The target is guanylate kinase from Actinomycetes.

Target sequence: MDAAVILYGPPASGKDTITDAMIAANPAFQLFRRLKVGTGRTATYRMTTFDHVAALENSGDVIWSNSRYDATYAVDRPELNRMVNADQIPVLHLGQVEAIEAVLAAMPHLRWTTVELWCPRDIAEQRIRARTTGDTDARLAAWDATVAIPQGMADLRIDTSAHSPAESAQQILHVVESSCHST

Starting minibinder sequence: QENLKRVLREKAIRYFREKGVDVTPEFLAHMKDFLEDLVGNMDLGDEDEDPLTEEGLARNFDAFLAHVRAQ

Co-folded model of the target and the binder:
């Protein structure tokens, strides 16, 4: 059965670092890059047009989307299918429970592993304060606003202050391998 | 989320006042709706979606201001 991974957690929980460690341990893991229309950062997105996203919406191929005044972001079915058909294991970064529900409902034939990443609030504050000044209070408020994953939804919870990225990646790899063989 | 909306409201008021915007009660009402939409449409787990930096907030605040002025 084809596998996929959700990393769920608040800002500063370590999603990027753990994804890098997962790819280093097994390059079949690959970051799912959302579609983006608009301005701002581009580095981890597949930049596209409003017409392309509208076409995907019309065909029922937008699984999840977020729109702001400066940009629209989409999780799309064709890219998930492309990655799986290329023998990749997609890694999705999500921070809303509704997004998890949408992804699981849209691709129920994949063996999803949902990983909740968290850290103690004082560690999150320390990580956030290590950034540029002027946004610490907003980022902490966002950390506080991130909803805890419902009981039973996560297959694994990792305290990212207690484990290295490599240790966390190995835990995830073991769960993914176990669910594919022993479910 | 009420705390996040409160923090962003304070940042937005400072930003618009620094740009010379007349922050009337009517403007504040539009701004409240904007902040509810902004917060509701954030996927807080997207590390590269960085609307909470000074640069990201400025882009969103500028887009909102342009939208309101086009009314």
């Amino acid at each position: 059965m084809d596998a996929a991974v959700i990393l769920y957690g608040p800002p500063a929980s370590g999603k990027d670092t753990i994804t890098d460690a997962m790819i280093a341990a097994n390059p079949a893991f690959q970051l799912f890059r959302r579609l983006k229309v608009g301005t701002g950062r581009t580095a981890t997105y597949r930049m596209t047009t409003f017409d392309h996203v509208a076409a995907l919406e019309n065909s029922g191929d937008v699984i999840w989307s977020n729109s702001r005044y400066d940009a629209t972001y989409a999780v799309d079915r064709p890219e998930l299918n492309r990655m799986v058909n290329a023998d990749q294991i997609p890694v999705l970064h999500l921070g809303q429970v509704e997004a998890i529900e949408a992804v699981l409902a849209a691709m129920p034939h994949l063996r999803w592993t949902t990983v909740e990443l968290w850290c103690p609030r004082d560690i999150a504050e320390q990580r956030i304060r290590a950034r540029t000044t002027g946004d610490t209070d907003a980022r902490l408020a966002a950390w506080d606003a991130t909803v805890a994953i419902p009981q039973g939804m996560a297959d694994l919870r990792i305290d990212t202050s207690a484990h290295s990225p490599a240790e966390s990646a190995q835990q995830i790899l073991h769960v993914v391998e176990s669910s594919c063989h022993s479910t | 989320q009420e705390n996040l909306k409160r923090v962003l409201r304070e940042k937005a008021i400072r930003y618009f006042r620094e740009k010379g915007v007349d922050v009337t009660p009517e403007f504040l009402a539009h701004m409240k709706d904007f902040l509810e939409d902004l917060v509701g449409n954030m996927d807080l787990g997207d590390e590269d979606e960085d609307p909470l930096t000074e640069e990201g907030l400025a882009r969103n605040f500028d887009a909102f201001l342009a939208h309101v002025r086009a009314q």

All structures here are computer models, and every effect on binding is predicted from them rather than measured.

## Mutant 1

The binder's Glu47 forms a salt bridge with target Lys15 but lies near the like-charged Asp16, and its Ala63 rests on target Tyr69. What does Glu47Lys/Ala63Tyr do?

Result: The pair is predicted to be harmless but no help, so the starting design remains the parent sequence. Lys47 pairs with target Asp16 and touches Thr44, while Tyr63 meets target Tyr69 and Asp70. The binder's Glu49 loses its bridge to target Arg68, so gains and losses may cancel.

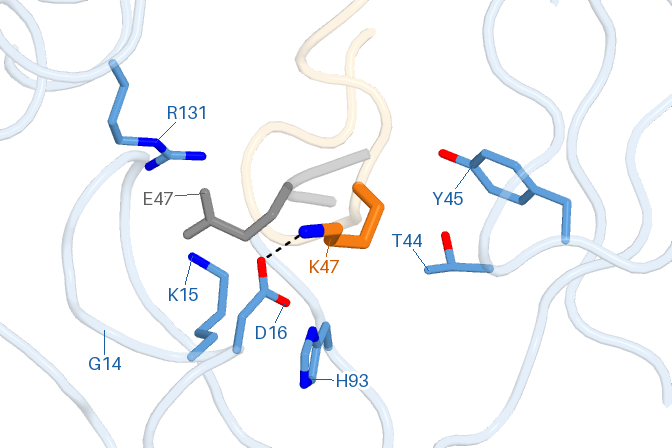
Glu47Lys near target Lys15, Asp16 and Thr44, with the old side chain gray, the new one orange and target residues blue. These views use one predicted model apiece and draw its polar contacts as dashes; the discussion ignores those that don't recur across predictions.

## Mutant 2

Gly56, in the binder's fourth helix, only grazes target Asp70. What if it changes along with Glu47, the partner of target Lys15, in Glu47Lys/Gly56Tyr?

Result: Predicted affinity is lower, and no reliable bound arrangement emerges. The bulky tyrosine is a suspect, since Lys47 is tolerated in the previous mutant, but neither mutation is tested alone.

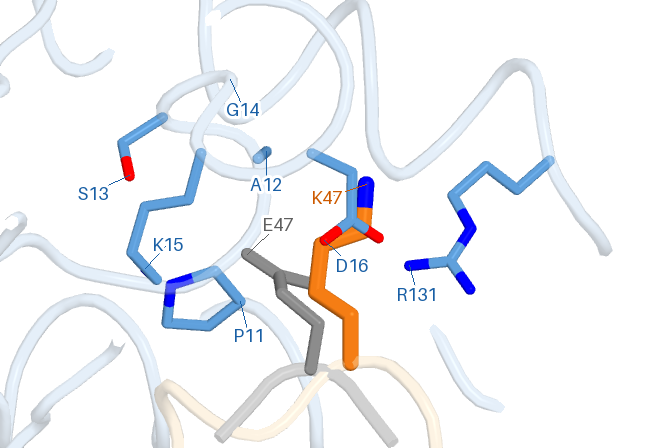
Glu47Lys with target Pro11, Lys15, Asp16 and Arg131.

## Mutant 3

Asn60, also in the binder's fourth helix, hydrogen-bonds to target Asp70. How does Asn60Glu fare?

Result: It is predicted to improve binding and joins the parent sequence. Glu60 forms a salt bridge with target Arg68, an attraction that apparently outweighs having the negative Asp70 nearby. The binder's Asp46 also gains a bridge to target Arg34.

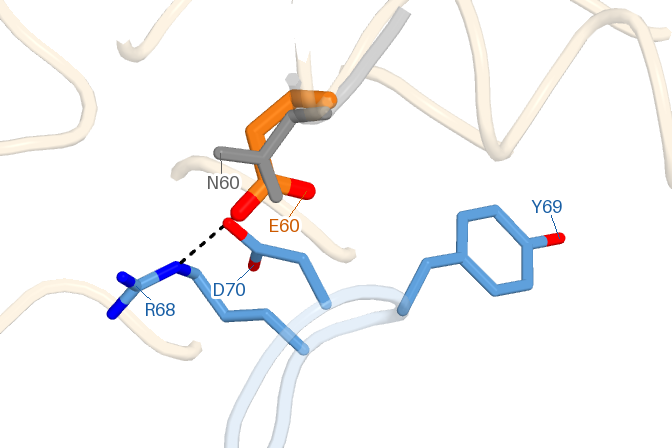
Asn60Glu beside target Arg68, Tyr69 and Asp70.

## Mutant 4

The backbone of binder Asp48 hydrogen-bonds to target Tyr45, and binder Phe64 lies against target Tyr69. What comes of Asp48Leu/Phe64Arg?

Result: This combination is predicted to be harmful. Its placement on the target is too uncertain for contacts to explain why, though losing either an acid or an aromatic packing surface could contribute.

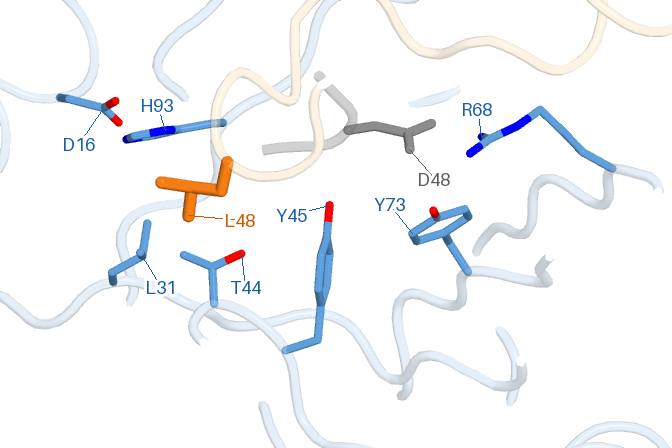
Asp48Leu, overlaid on the parent's pose, near target Asp16, Tyr45 and Arg68.

## Mutant 5

Leu57, in the binder's fourth helix, makes only glancing contact with target Asp135. Does Leu57Met matter?

Result: The mutation is predicted to boost binding and is carried forward. Met57 has no consistent target contact in this model, so the cause is unclear. It may act indirectly: the backbone of binder Gly45 bonds to target Lys15, and binder Asp48 replaces Asp50 as the salt-bridge partner of target Arg41.

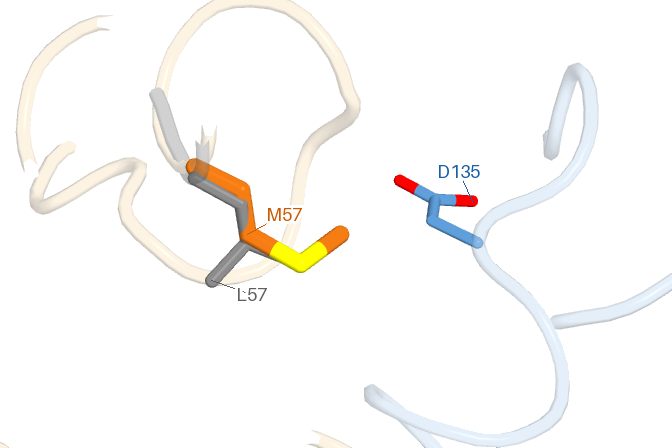
Leu57Met with target Asp135.

## Mutant 6

Asp48, in the binder's third helix, now pairs with target Arg41 while sitting close to the target's acidic Asp16. What is the effect of Asp48Ala?

Result: It is predicted to diminish binding, so the aspartate stays. Ala48 touches target Tyr45 and binder Asp50 regains the Arg41 bridge, but packing against target Leu94 and Ala142 is reduced. The acid seems to be worth more than any repulsion from Asp16 costs.

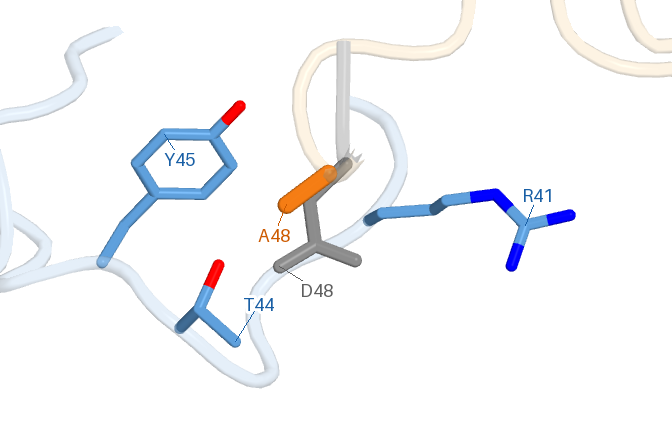
Asp48Ala among target Arg41, Thr44 and Tyr45.

## Mutant 7

Leu4, in the binder's first helix, covers target Ala141 and Ala142, while the binder's His67 leans on target Tyr69. What happens with Leu4Arg/His67Tyr?

Result: Predicted affinity is far lower, and the complex cannot be modelled with confidence. A charged arginine plausibly suits the small nonpolar alanines poorly, although Tyr67 may share the blame.

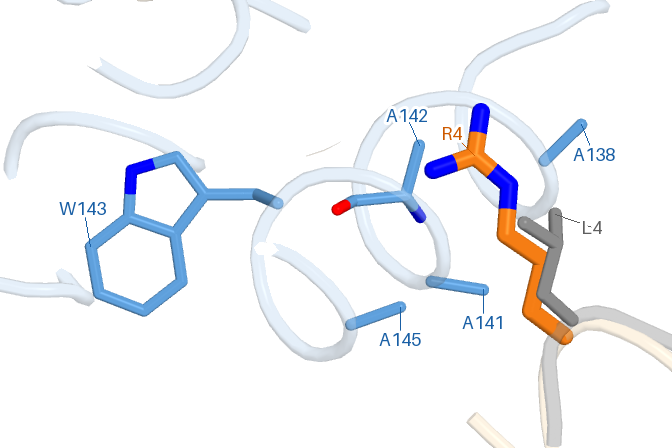
Leu4Arg, overlaid on the parent's pose, by target Ala138, Ala141 and Ala142.

## Mutant 8

The binder's loop residue Leu44 sits against target Ala142 and Ala145, and its Glu60 bridges to target Arg68 beside Asp70. How does Leu44Phe/Glu60Ile compare with the parent sequence?

Result: The pair is predicted to impair binding severely. Phe44 trades target Ala145 for Pro11, and Ile60 still touches Arg68 but cannot pair with its charge. Extra bulk in the loop, the missing bridge or both could be responsible.

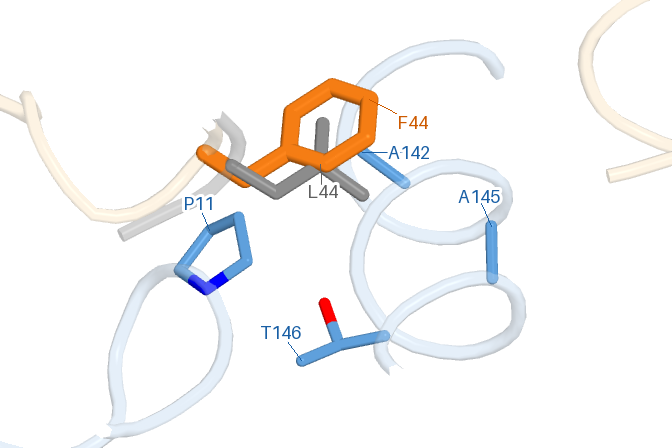
Leu44Phe with target Pro11, Ala142 and Ala145.

## Mutant 9

The binder's Asp50 and Glu60 both lie near the negative charge of target Asp70, with Glu60 also pairing with target Arg68. What follows from Asp50Phe/Glu60Ser?

Result: Together they are predicted to be very harmful. Phe50 hardly reaches Arg68, and Ser60 hydrogen-bonds to Asp70 in place of the salt bridge. Easing repulsion apparently does not repay the loss of these acids, though their separate shares are unknown.

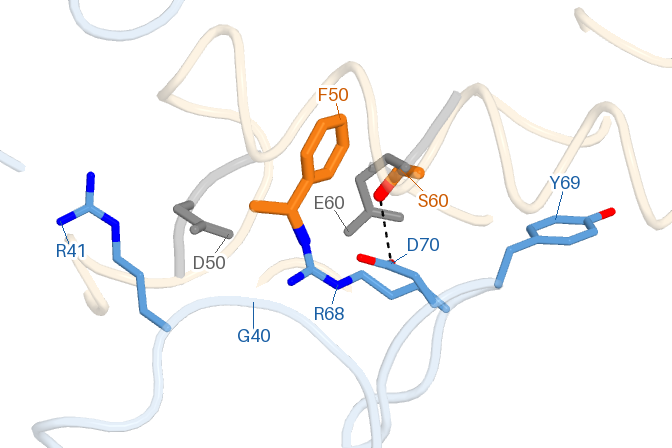
Asp50Phe/Glu60Ser near target Arg41, Arg68 and Asp70.

## Mutant 10

What does Leu44Phe do alone, replacing the binder leucine that contacts target Ala142 and Ala145?

Result: Predicted affinity is much lower. The ring touches target Pro11, Ala142 and Thr146, but nearby the binder's Gly45 loses its bond to target Lys15, and its Asp48 loses the bridge to target Arg41. Phenylalanine probably fits only by displacing the loop, which could also account for mutant 8.

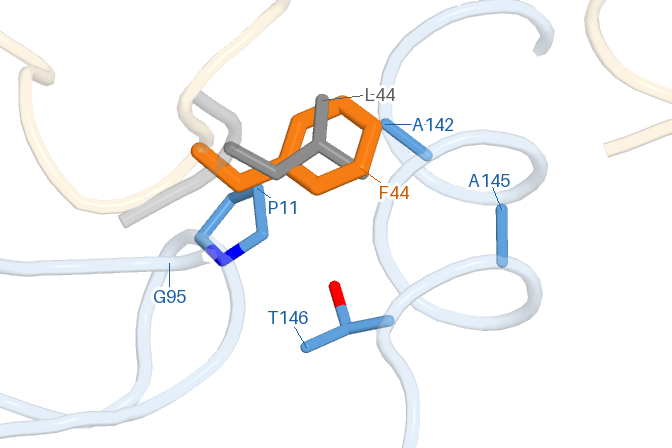
Leu44Phe among target Pro11, Ala142, Ala145 and Thr146.

## Mutant 11

Binder Pro51 rests on target Arg68, and binder Glu54 brushes target Thr133. What does Pro51Ile/Glu54Pro bring?

Result: The pair is predicted to be helpful, and both mutations enter the parent sequence. Ile51 lightly touches target Arg68 and Tyr73, and Pro54 skims the target loop from Thr133 to Asp135. Meanwhile binder Glu47 gains a salt bridge to target Arg34 and a hydrogen bond to Asn66. Because proline restricts the backbone, moving it may reposition the acidic third helix.

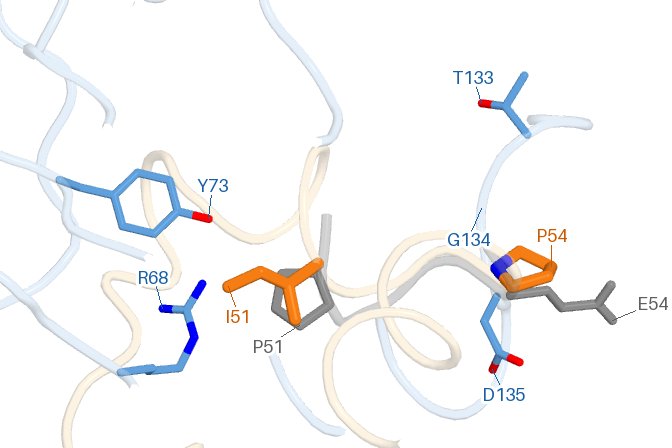
Pro51Ile/Glu54Pro with target Arg68, Tyr73, Thr133 and Asp135.

## Mutant 12

The binder's Ile51 is just within reach of target Arg68 and Tyr73. How does an acid do here, in Ile51Glu?

Result: It is predicted to diminish binding sharply, even though Glu51 forms a salt bridge with Arg68. Binder Lys11 switches from target Asp135 to Asp137, and binder Asp43 leaves target Gln96. The contacts offer no clear explanation, but another charge in an already acidic stretch may shift the fit.

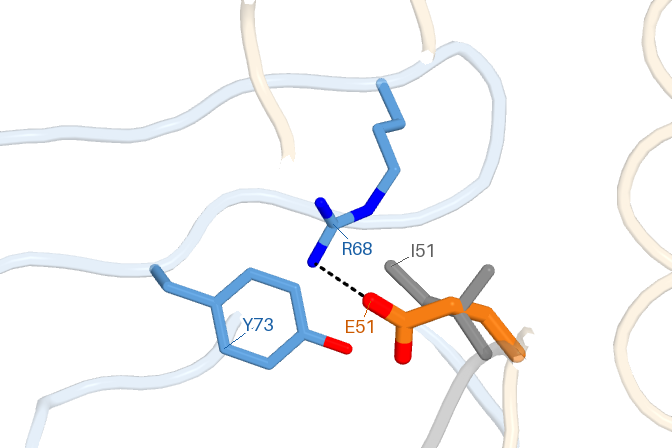
Ile51Glu beside target Arg68 and Tyr73.

## Mutant 13

The binder's Glu60 lies along target Arg68 and pairs with its charge. What does Glu60Thr change?

Result: Binding is predicted to be greatly impaired. Thr60 hydrogen-bonds to target Asp70, as asparagine and serine do, and binder Asp46 loses its bridge to target Arg34. This single mutation supports the inference that position 60 needs the reach and charge to pair with Arg68.

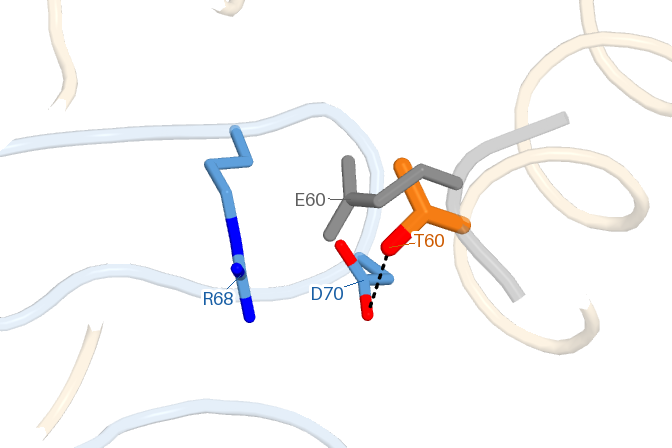
Glu60Thr with target Arg68 and Asp70.

## Mutant 14

Binder Val7 nestles against target Asp137 and Ala138, while binder Arg59 touches target Thr39 near the like-charged Lys36. How does Val7Trp/Arg59Leu turn out?

Result: The mutant has far lower predicted affinity and yields no dependable model of the complex. Tryptophan may be too large to lie against the target helix, but its effect cannot be separated from that of Leu59.

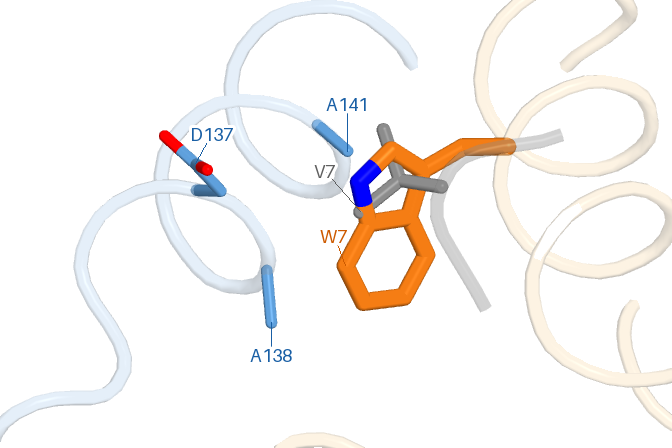
Val7Trp by target Asp137, Ala138 and Ala141.

## Mutant 15

The binder's Gln1 scarcely meets target Ala145, and its loop residue Asp46 bridges to target Arg34 and hydrogen-bonds to Tyr45. What is the effect of Gln1Ser/Asp46Glu?

Result: Predicted affinity is higher, and both mutations are kept. Glu46 retains those bonds and adds packing against target Tyr45 and His93, while Ser1 stays peripheral. The longer acid may fill this site better, though neither mutation is tested separately.

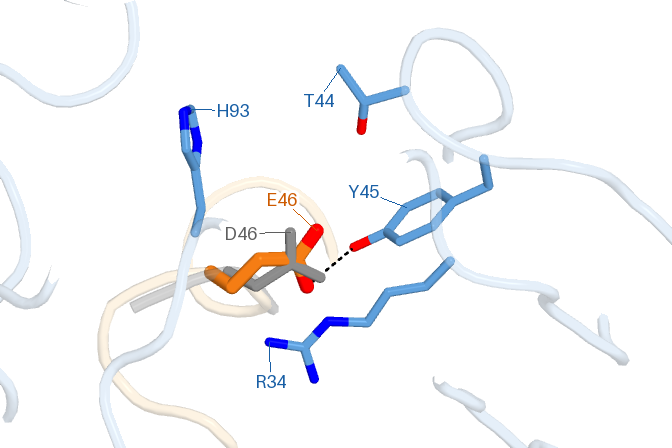
Asp46Glu among target Arg34, Tyr45 and His93.

## Which design ranks highest?

Mutant 15 does, with predicted binding far better than that of the start and a confidently modelled interface. It carries Gln1Ser/Asp46Glu/Pro51Ile/Glu54Pro/Leu57Met/Asn60Glu.

Final sequence: SENLKRVLREKAIRYFREKGVDVTPEFLAHMKDFLEDLVGNMDLGEEDEDILTPEGMAREFDAFLAHVRAQ

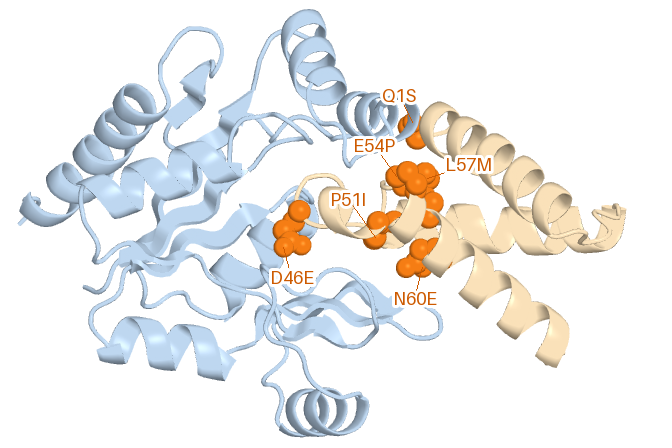
The final complex, with the target pale blue, the binder pale orange and side chains that differ from the start as orange spheres.

## What does this target want from a binder?

The predictions favor well-placed acids facing the target's basic residues. In the final model, binder Asp43, Glu46 and Glu47 pair with target Arg34, while binder Asp48, Glu49 and Asp50 reach target Arg139, Arg41 and Lys36, respectively. Single mutations support keeping Asp48 and especially Glu60, which bridges to target Arg68.

They also favor moderately sized nonpolar side chains at binder positions 4, 7 and 44, against the target's alanine-rich helix, with the clearest evidence for Leu44. Binder Phe34, Phe64 and His67 supply rings around target Tyr69, though none is tested alone. Met57 and the Ile51/Pro54 pair are preferred despite little direct contact.

The predictions argue against a bulky ring at binder position 44, a neutral residue at 60 and glutamate at 51, where even a new salt bridge comes with much lower predicted affinity.